Side-chain recognition between a nanobody and L-rhamnose mutarotase

The target was L-rhamnose mutarotase from Staphylococcaceae, an enzyme that interconverts the anomers of rhamnose.

Target sequence: MRVELTKYRVKEGKSELVDEWVEYMHNHMDDVLMNLEGEKMFVETIFREAFNNVEYLYWYSVQDDVESDDAVSKTDLDEKHLEYWEKCIDKTFRPEDMKAEIVMIPERIKRAMNYSND

Starting nanobody: QVQLQESGGGLVQPGGSLRLSCAASGFTINPALLSWVRQAPGEGREWVSSILISTGSAFYAKSVKGRFTIARDNVKNTLYLLMDSLKSDDTAVYYCAKQRGFKPGGGGSWGQGTQVTVSS

Modelled complex:
């Protein structure tokens, strides 16, 4: 089980484009969920924070230690997502990878995640 | 088992060029989404470039656009990063990554990395 959290900064003036990006993912949620399932990504959550007129995205994920050897492509989804990423994420801010100090997941939920940790 | 092994790093002068390689095994490279990410000392991982192997569509961070080229060789199961016009800001360990989830270069497998040092 790996848990990741990364902080990104939104480019100045791109708040509405981030709204559009989020809307796009909501409208394609079936494809999003199929991709996550195929890649054993159990949780992926994007948080947005506004602080002193600067916006940040926090990218949280929970995934299996063992990666599926199957590749899953949603070509249109992947291309559109990378376009939004390039347009919205501020390259002058280096992403901050945060250390997971404690991961608290009940055993019943771990088993539901098809996690083979005994 | 997904395995990625980076190579081709080294010491180079500003304005110089390098070609990084990533040998991939243990998965079907097509239709994978593959990425280069880098990490400078004391920094988080920075996305550099991605390629959607099935279409050949390539994407770049603005900091490297026009200087770096991502390329693939599906026969050899190898990903390349051609780096031109290198600057001291490009000094980092470079990782090849198989995409997992929607964070470019995140969530998936990556190799041990290869050091690129651009001396000023």
């Amino acid at each position: 089980m790996r848990v990741e959290l990364t902080k990104y900064r939104v480019k100045e003036g791109k708040s509405e484009l981030v709204d559009e990006w989020v809307e796009y993912m909501h409208n394609h949620m079936d494809d999003v969920l199929m991709n996550l399932e195929g890649e054993k990504m159990f949780v992926e959550t994007i948080f947005r924070e506004a602080f002193n007129n600067v916006e940040y995205l926090y990218w949280y994920s929970v995934q299996d230690d063992v990666e599926s050897d199957d590749a899953v492509s949603k070509t249109d989804l992947d291309e559109k997502h990378l376009e939004y990423w390039e347009k919205c994420i501020d390259k002058t801010f280096r992403p901050e990878d945060m250390k997971a100090e404690i991961v608290m997941i009940p055993e019943r939920i771990k088993r539901a995640m098809n996690y083979s940790n005994d | 088992q997904v395995q990625l092994q980076e190579s081709g790093g080294g010491l180079v002068q500003p304005g110089g060029s390098l070609r990084l390689s990533c040998a991939a095994s243990g998965f079907t490279i097509n239709p994978a989404l593959l990425s280069w990410v880098r990490q400078a000392p004391g920094e988080g991982r920075e996305w550099v470039s991605s390629i959607l192997i099935s279409t050949g569509s390539a994407f770049y961070a603005k900091s490297v656009k026009g200087r770096f080229t991502i390329a693939r060789d599906n026969v050899k199961n190898t990903l390349y990063l051609l780096m031109d016009s290198l600057k001291s800001d490009d000094t980092a360990v470079y990782y090849c990554a198989k995409q997992r989830g929607f964070k470019p270069g995140g969530g998936g497998s990556w190799g041990q990395g290869t050091q690129v040092t651009v001396s000023s």

The site was rich in acidic residues, including Glu4, Glu39, Glu44, Glu67, Glu79 and Glu83, while Tyr8, Leu36, Trp59, Leu82 and Trp85 offered nonpolar surface. The nanobody engaged it mainly through CDR3, with support from CDR1, CDR2 and the framework. Numbering is sequential along each chain and follows no antibody scheme.

Nothing here was measured: all structures and outcomes were computed. Each mutant was made from, and compared with, the best design so far, called the parent.

1. The replacement R100Y, in CDR3, was predicted to bind worse than the parent. Arg100 had hydrogen-bonded to the target backbone at Glu39, Lys40 and Asp64 and rested against Met41, Gln63 and Glu67, despite the like charge of the target's Arg2 nearby. The mutant could not be placed reliably, but a single hydroxyl was probably a poor substitute for a guanidinium group that could reach several carbonyls.

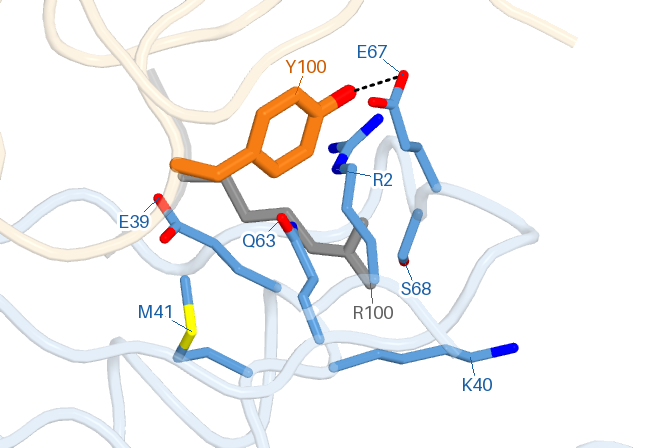
R100Y is shown with the old side chain in gray, the new one in orange and target residues, including Glu39, Lys40 and Glu67, in blue. In every panel, a dashed line is a polar contact in that particular model; the text goes by what most predictions agree on, which may be fewer bonds.

2. F102L, also in CDR3, scored level with the parent and was not kept. The phenyl ring had touched the target's Met25, Val32, Asn35, Leu36 and Leu77. Leucine gave up those contacts but preserved the packing and backbone hydrogen bonds with the target's Glu44 and His81. Gains elsewhere, including a salt bridge from binder Arg45 to target Asp97, may have offset the loss.

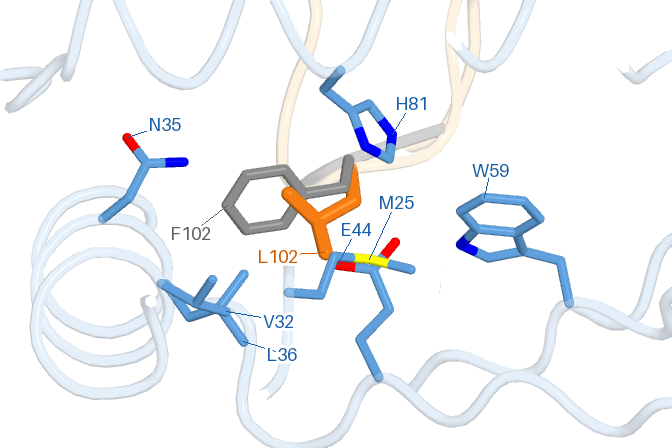
F102L is shown among target residues Val32, Leu36, Glu44 and His81.

3. Predicted affinity was lower when G26D in CDR1 was combined with F102R. Binder Gly26 had only grazed the target's Asp69, whereas Phe102 had occupied a largely nonpolar pocket. No dependable model of the complex emerged. Burying a charge in the pocket, or bringing a carboxylate toward Asp69, could each have been responsible.

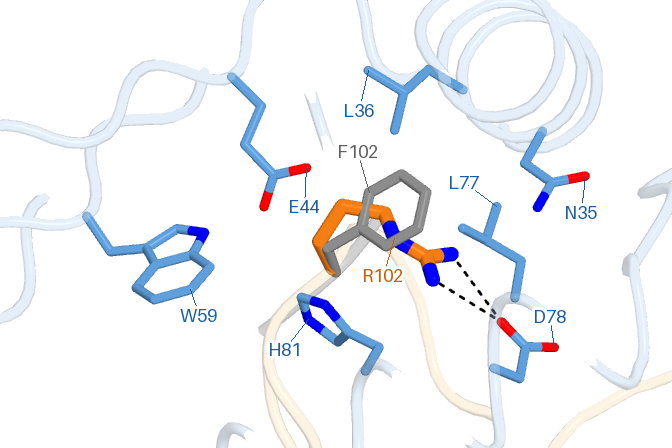
F102R is shown with target residues Asn35, Leu36, Leu77 and His81.

4. The CDR1 mutant F27D scored below the parent. Phe27 had made only marginal contact with the target's Asp69, and the mutant's binding geometry was uncertain, so the contacts explained little. Repulsion between aspartates and loss of support for the loop were both possible.

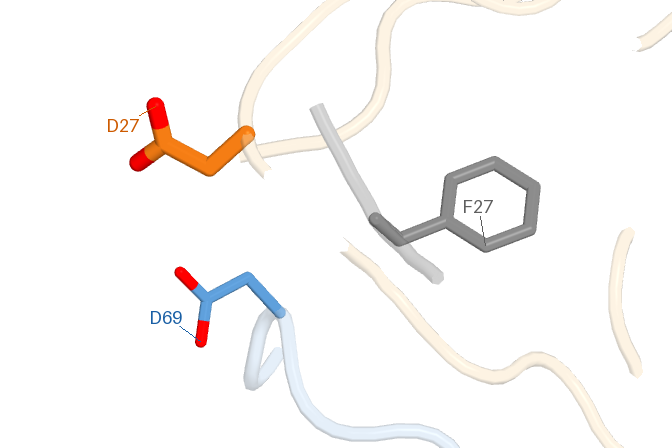
F27D is laid onto the parent's pose beside target Asp69.

5. F59R with R100L was predicted to bind far worse. In CDR2, Phe59 had lain against the target's Glu79 and Leu82, and arginine put a charge in place of that ring. Leucine at position 100 had no side-chain donors for the target backbone. Both changes plausibly hurt, but their shares could not be separated, and the mutant had no trustworthy pose.

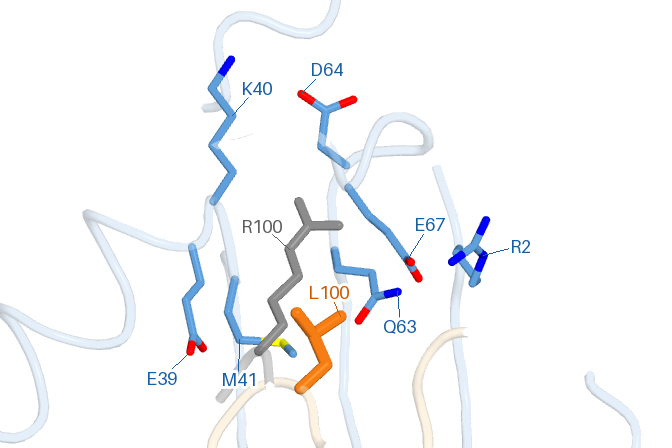
R100L is shown with target residues Glu39, Lys40, Asp64 and Glu67.

6. G101Y, in CDR3, lowered the predicted affinity. The backbone of Gly101 had hydrogen-bonded to the target's Glu39. Although the mutant's placement remained unresolved, the result suggested that the loop had little room for a ring here, or needed a conformation most accessible to glycine.

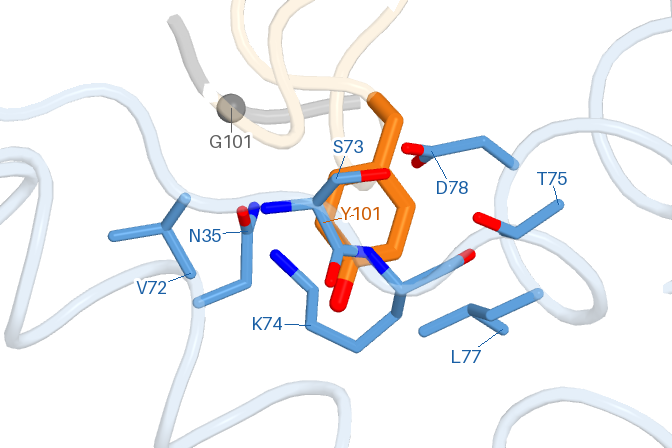
G101Y is overlaid on the parent's pose near target residues Asn35, Leu77 and Asp78.

7. The mutant carrying A32V in CDR1 and K98L in CDR3 scored below the parent. Ala32 had scarcely reached the target's Ala71, and valine now met its Lys74. Leucine, however, abolished the salt bridge from Lys98 to target Glu67 and found no lasting partner. Binder Pro31 and Arg100 also lost some packing. The missing ion pair was a likely cause, though neither replacement was tested alone.

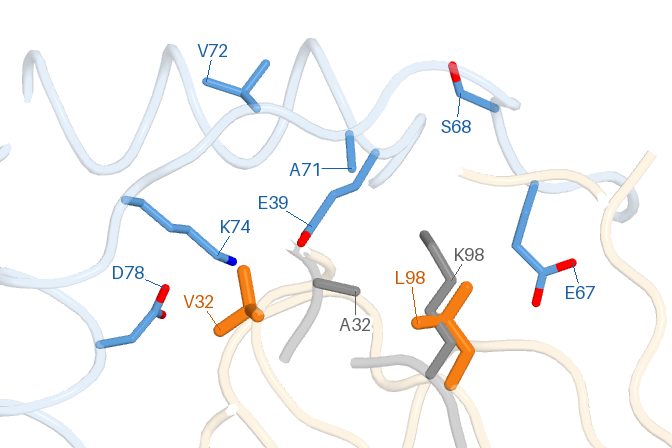
A32V and K98L are shown with target residues Glu67, Ala71 and Lys74.

8. R100Q and G107H, together in CDR3, were predicted to bind worse. Of the arginine's network, glutamine retained only the hydrogen bond to the backbone of target Glu39. His107 kept glycine's backbone bond to target Arg2 and engaged Glu4 through its side chain instead of its backbone. Binder Lys98 also lost its salt bridge. The result again fitted a preference for arginine at position 100, without excluding a cost from the histidine.

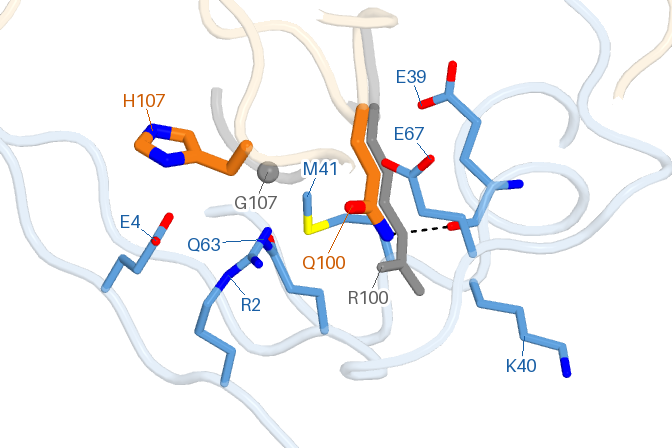
R100Q and G107H are shown with target residues Arg2, Glu4, Glu39 and Glu67.

9. With L52F in CDR2, predicted affinity was lower. Leu52 had leaned on the target's Glu79, on the side of a helix. The larger, rigid ring may have crowded that surface, but the modelled complex was too uncertain to confirm this.

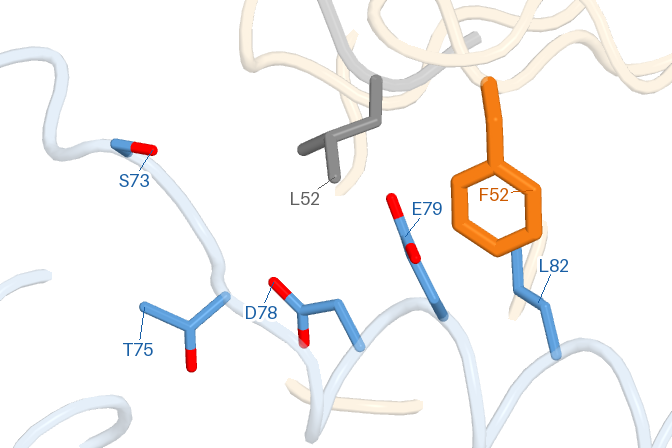
L52F is shown beside target residues Asp78, Glu79 and Leu82.

10. L33G in CDR1, paired with K98R, scored below the parent. Arginine preserved the salt bridge to target Glu67 and added a hydrogen bond to the backbone of Ser68, while glycine gave up the contact between Leu33 and target Leu82. Removal of the leucine therefore seemed the likelier cost, although the pair did not isolate it.

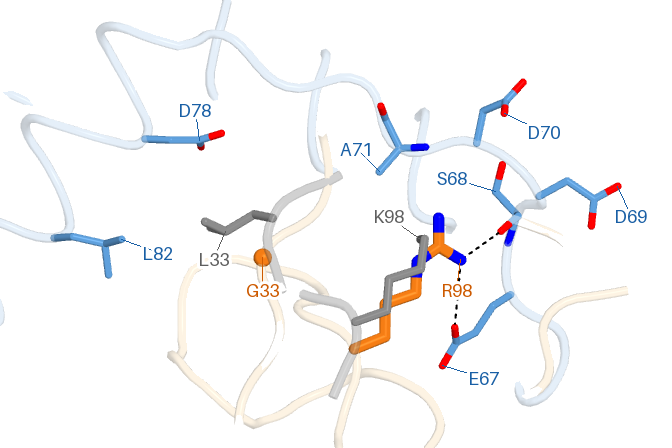
K98R and L33G are shown with target residues Glu67, Ser68 and Leu82.

11. S50T with S57K, both in CDR2, was predicted to bind better. Ser50 had hardly touched the target's Leu82, and threonine, with its extra methyl group, packed against it. Ser57 had hydrogen-bonded to target Glu79, whereas the longer lysine formed salt bridges with Glu79 and Glu83. Closer packing, complementary charge or both could have accounted for the gain. This mutant replaced the starting design as the parent.

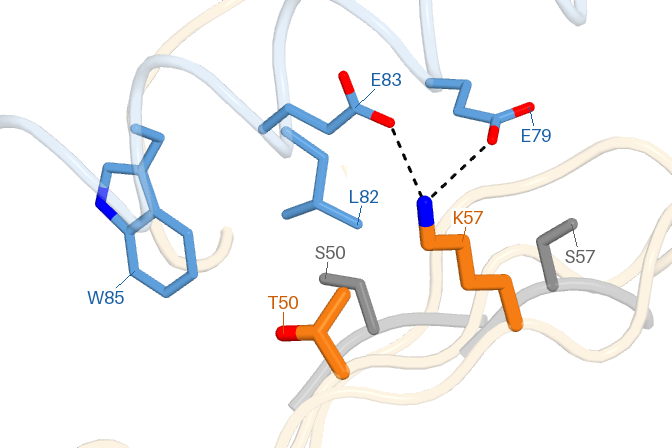
S57K and S50T are shown with target residues Glu79, Leu82, Glu83 and Trp85.

12. Predicted affinity was higher with K103Q, in CDR3. Lys103 had formed a salt bridge with target Glu4 and a hydrogen bond with Thr6 while lying against Tyr8 and Trp59. Glutamine kept the aromatic packing and hydrogen-bonded to Tyr8 instead. Elsewhere, binder Arg100 gained hydrogen bonds to target Gln63 and Val66, and binder Lys65 paired with target Glu86. Removing water from a charge beside these rings may have cost more than the salt bridge repaid. K103Q was carried forward.

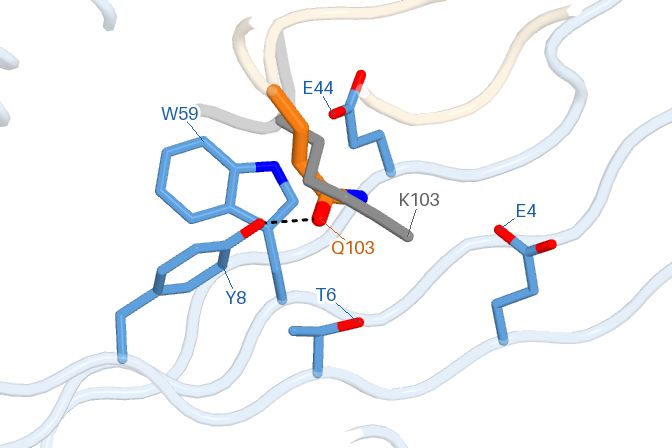
K103Q is shown among target residues Glu4, Thr6, Tyr8 and Trp59.

13. T55K, in CDR2, left the predicted affinity essentially unchanged. Threonine had merely brushed the target's Thr75. Lysine packed there and formed salt bridges with Asp76 and Glu79, while binder Leu52 lost contact with target Leu82. The new ion pairs may have been worth little in competition with water, and the replacement was not retained.

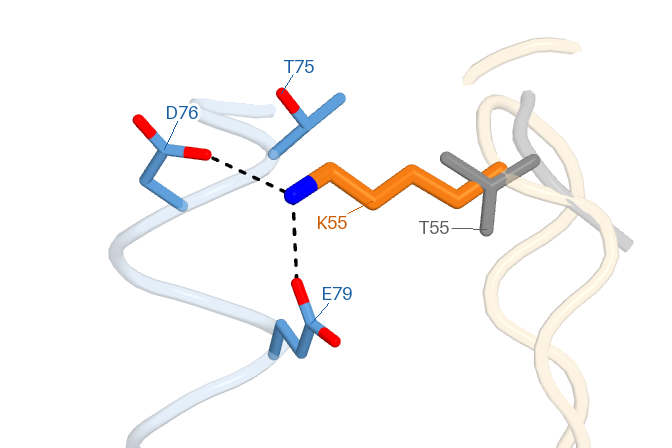
T55K is shown with target residues Thr75, Asp76 and Glu79.

14. The CDR2 pair S54T and F59W scored about the same as the parent. Threonine preserved serine's hydrogen bond to target Thr75. Phe59 had by now been touching target Leu82 and Glu83, and tryptophan covered Glu79, Leu82 and Glu86. In the binder, Gln103 gained hydrogen bonds, but Leu52 lost packing and Lys65 lost its salt bridge. These changes apparently balanced, and the parent stood.

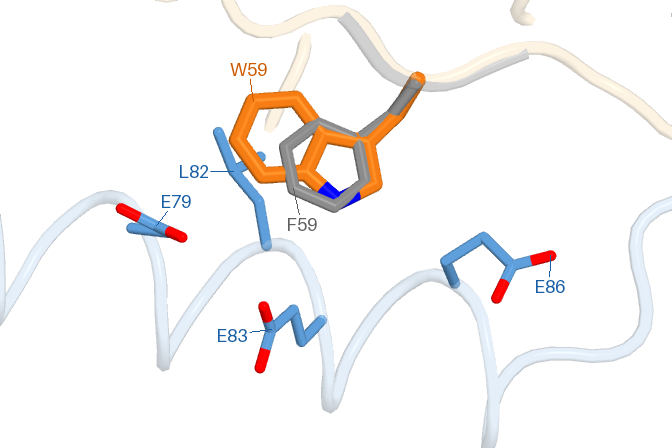
F59W is shown against target residues Glu79, Leu82, Glu83 and Glu86.

15. L33K with Q103I was predicted to bind worse. Lysine kept the contact that Leu33 made with target Asp78 in this parent and added salt bridges to Asp78 and Glu39. Isoleucine still lay against target Tyr8 and Trp59 but lacked glutamine's hydrogen bond, and some framework contacts with target Arg94 disappeared. Either replacement could have been at fault.

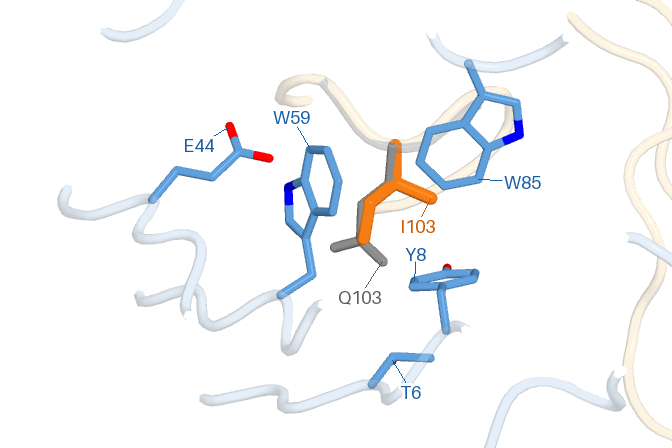
Q103I is shown among target residues Tyr8, Glu44, Trp59 and Trp85.

16. Q103R alone scored below the parent. Arginine kept the aromatic packing, restored the salt bridge to target Glu4 and hydrogen-bonded to Thr6 and Ser61. The hydrogen bond to Tyr8 was lost, as was that from binder Arg100 to target Gln63. Since lysine had also fared worse than glutamine, this part of the site appeared to prefer a neutral polar group to a cation.

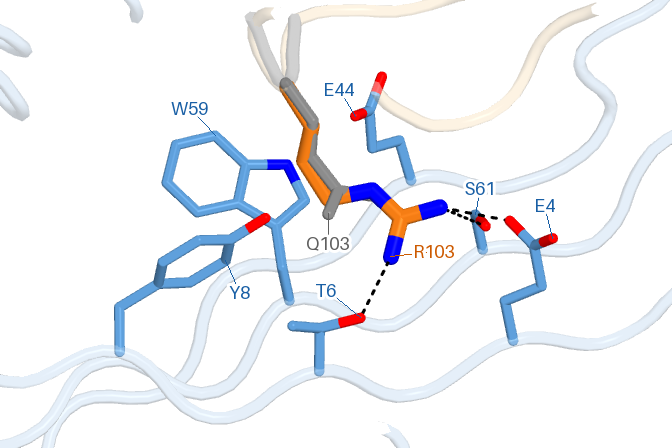
Q103R is shown with target residues Glu4, Thr6, Tyr8, Trp59 and Ser61.

17. G105P, in CDR3, scored above the parent. Glycine had made no persistent contact, whereas the proline ring settled against the target's Leu82 and Trp85. Binder Gln103 gained hydrogen bonds to target Glu4 and Glu44, although binder Leu33 and Thr50 each lost packing and Lys57 lost its bridge to target Glu79. Proline probably helped by covering nonpolar surface and perhaps by stiffening the loop. It was kept.

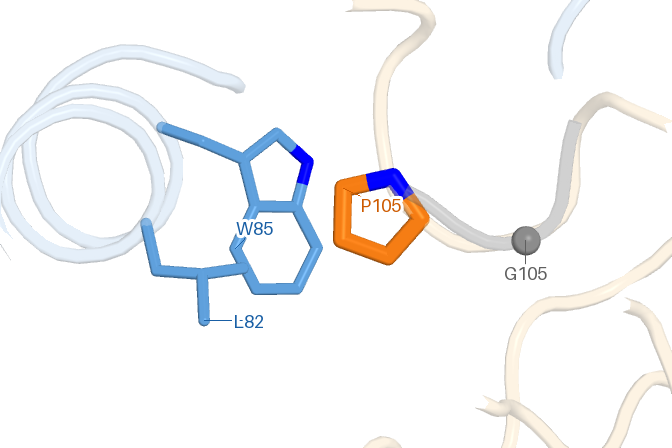
G105P is shown beside target residues Leu82 and Trp85.

The best design of the series carried S50T, S57K, K103Q and G105P. It was predicted to bind far better than the starting nanobody, and its interface was modelled with confidence.

Final nanobody: QVQLQESGGGLVQPGGSLRLSCAASGFTINPALLSWVRQAPGEGREWVSTILISTGKAFYAKSVKGRFTIARDNVKNTLYLLMDSLKSDDTAVYYCAKQRGFQPPGGGSWGQGTQVTVSS

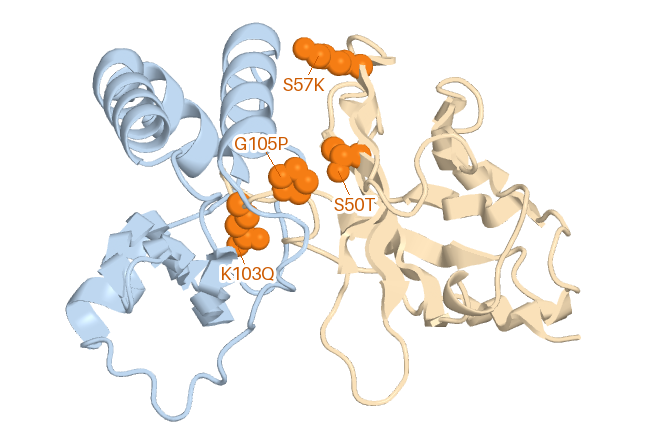
The final complex is shown with the target in pale blue, the binder in pale orange and the side chains that differ from the start as orange spheres.

The predictions favored a binder anchored by CDR3. They supported a positive side chain at position 98 for target Glu67, arginine at 100 for the target backbone, and glycine at 101. Position 102 accepted either phenylalanine or leucine, consistent with its nonpolar pocket. Glutamine did best at 103, beside target Trp59, and prolines at 104 and 105 covered the surface around target Trp85. Along the helix bearing target Leu82, the favored binder had leucines at 33 and 52, an aromatic ring at 59, and Thr50 together with Lys57.

The predictions argued against aromatic replacements at binder positions 52, 100 and 101, aspartate at 27, and a positive charge at 103. Evidence from paired replacements also cautioned against arginine at 59 or 102 and against losing Leu33 or the charge at 98. Although the site was acidic, extra salt bridges did not reliably raise predicted affinity, and the favored design kept its side chains uncharged where CDR3 met the target's aromatic and aliphatic patches.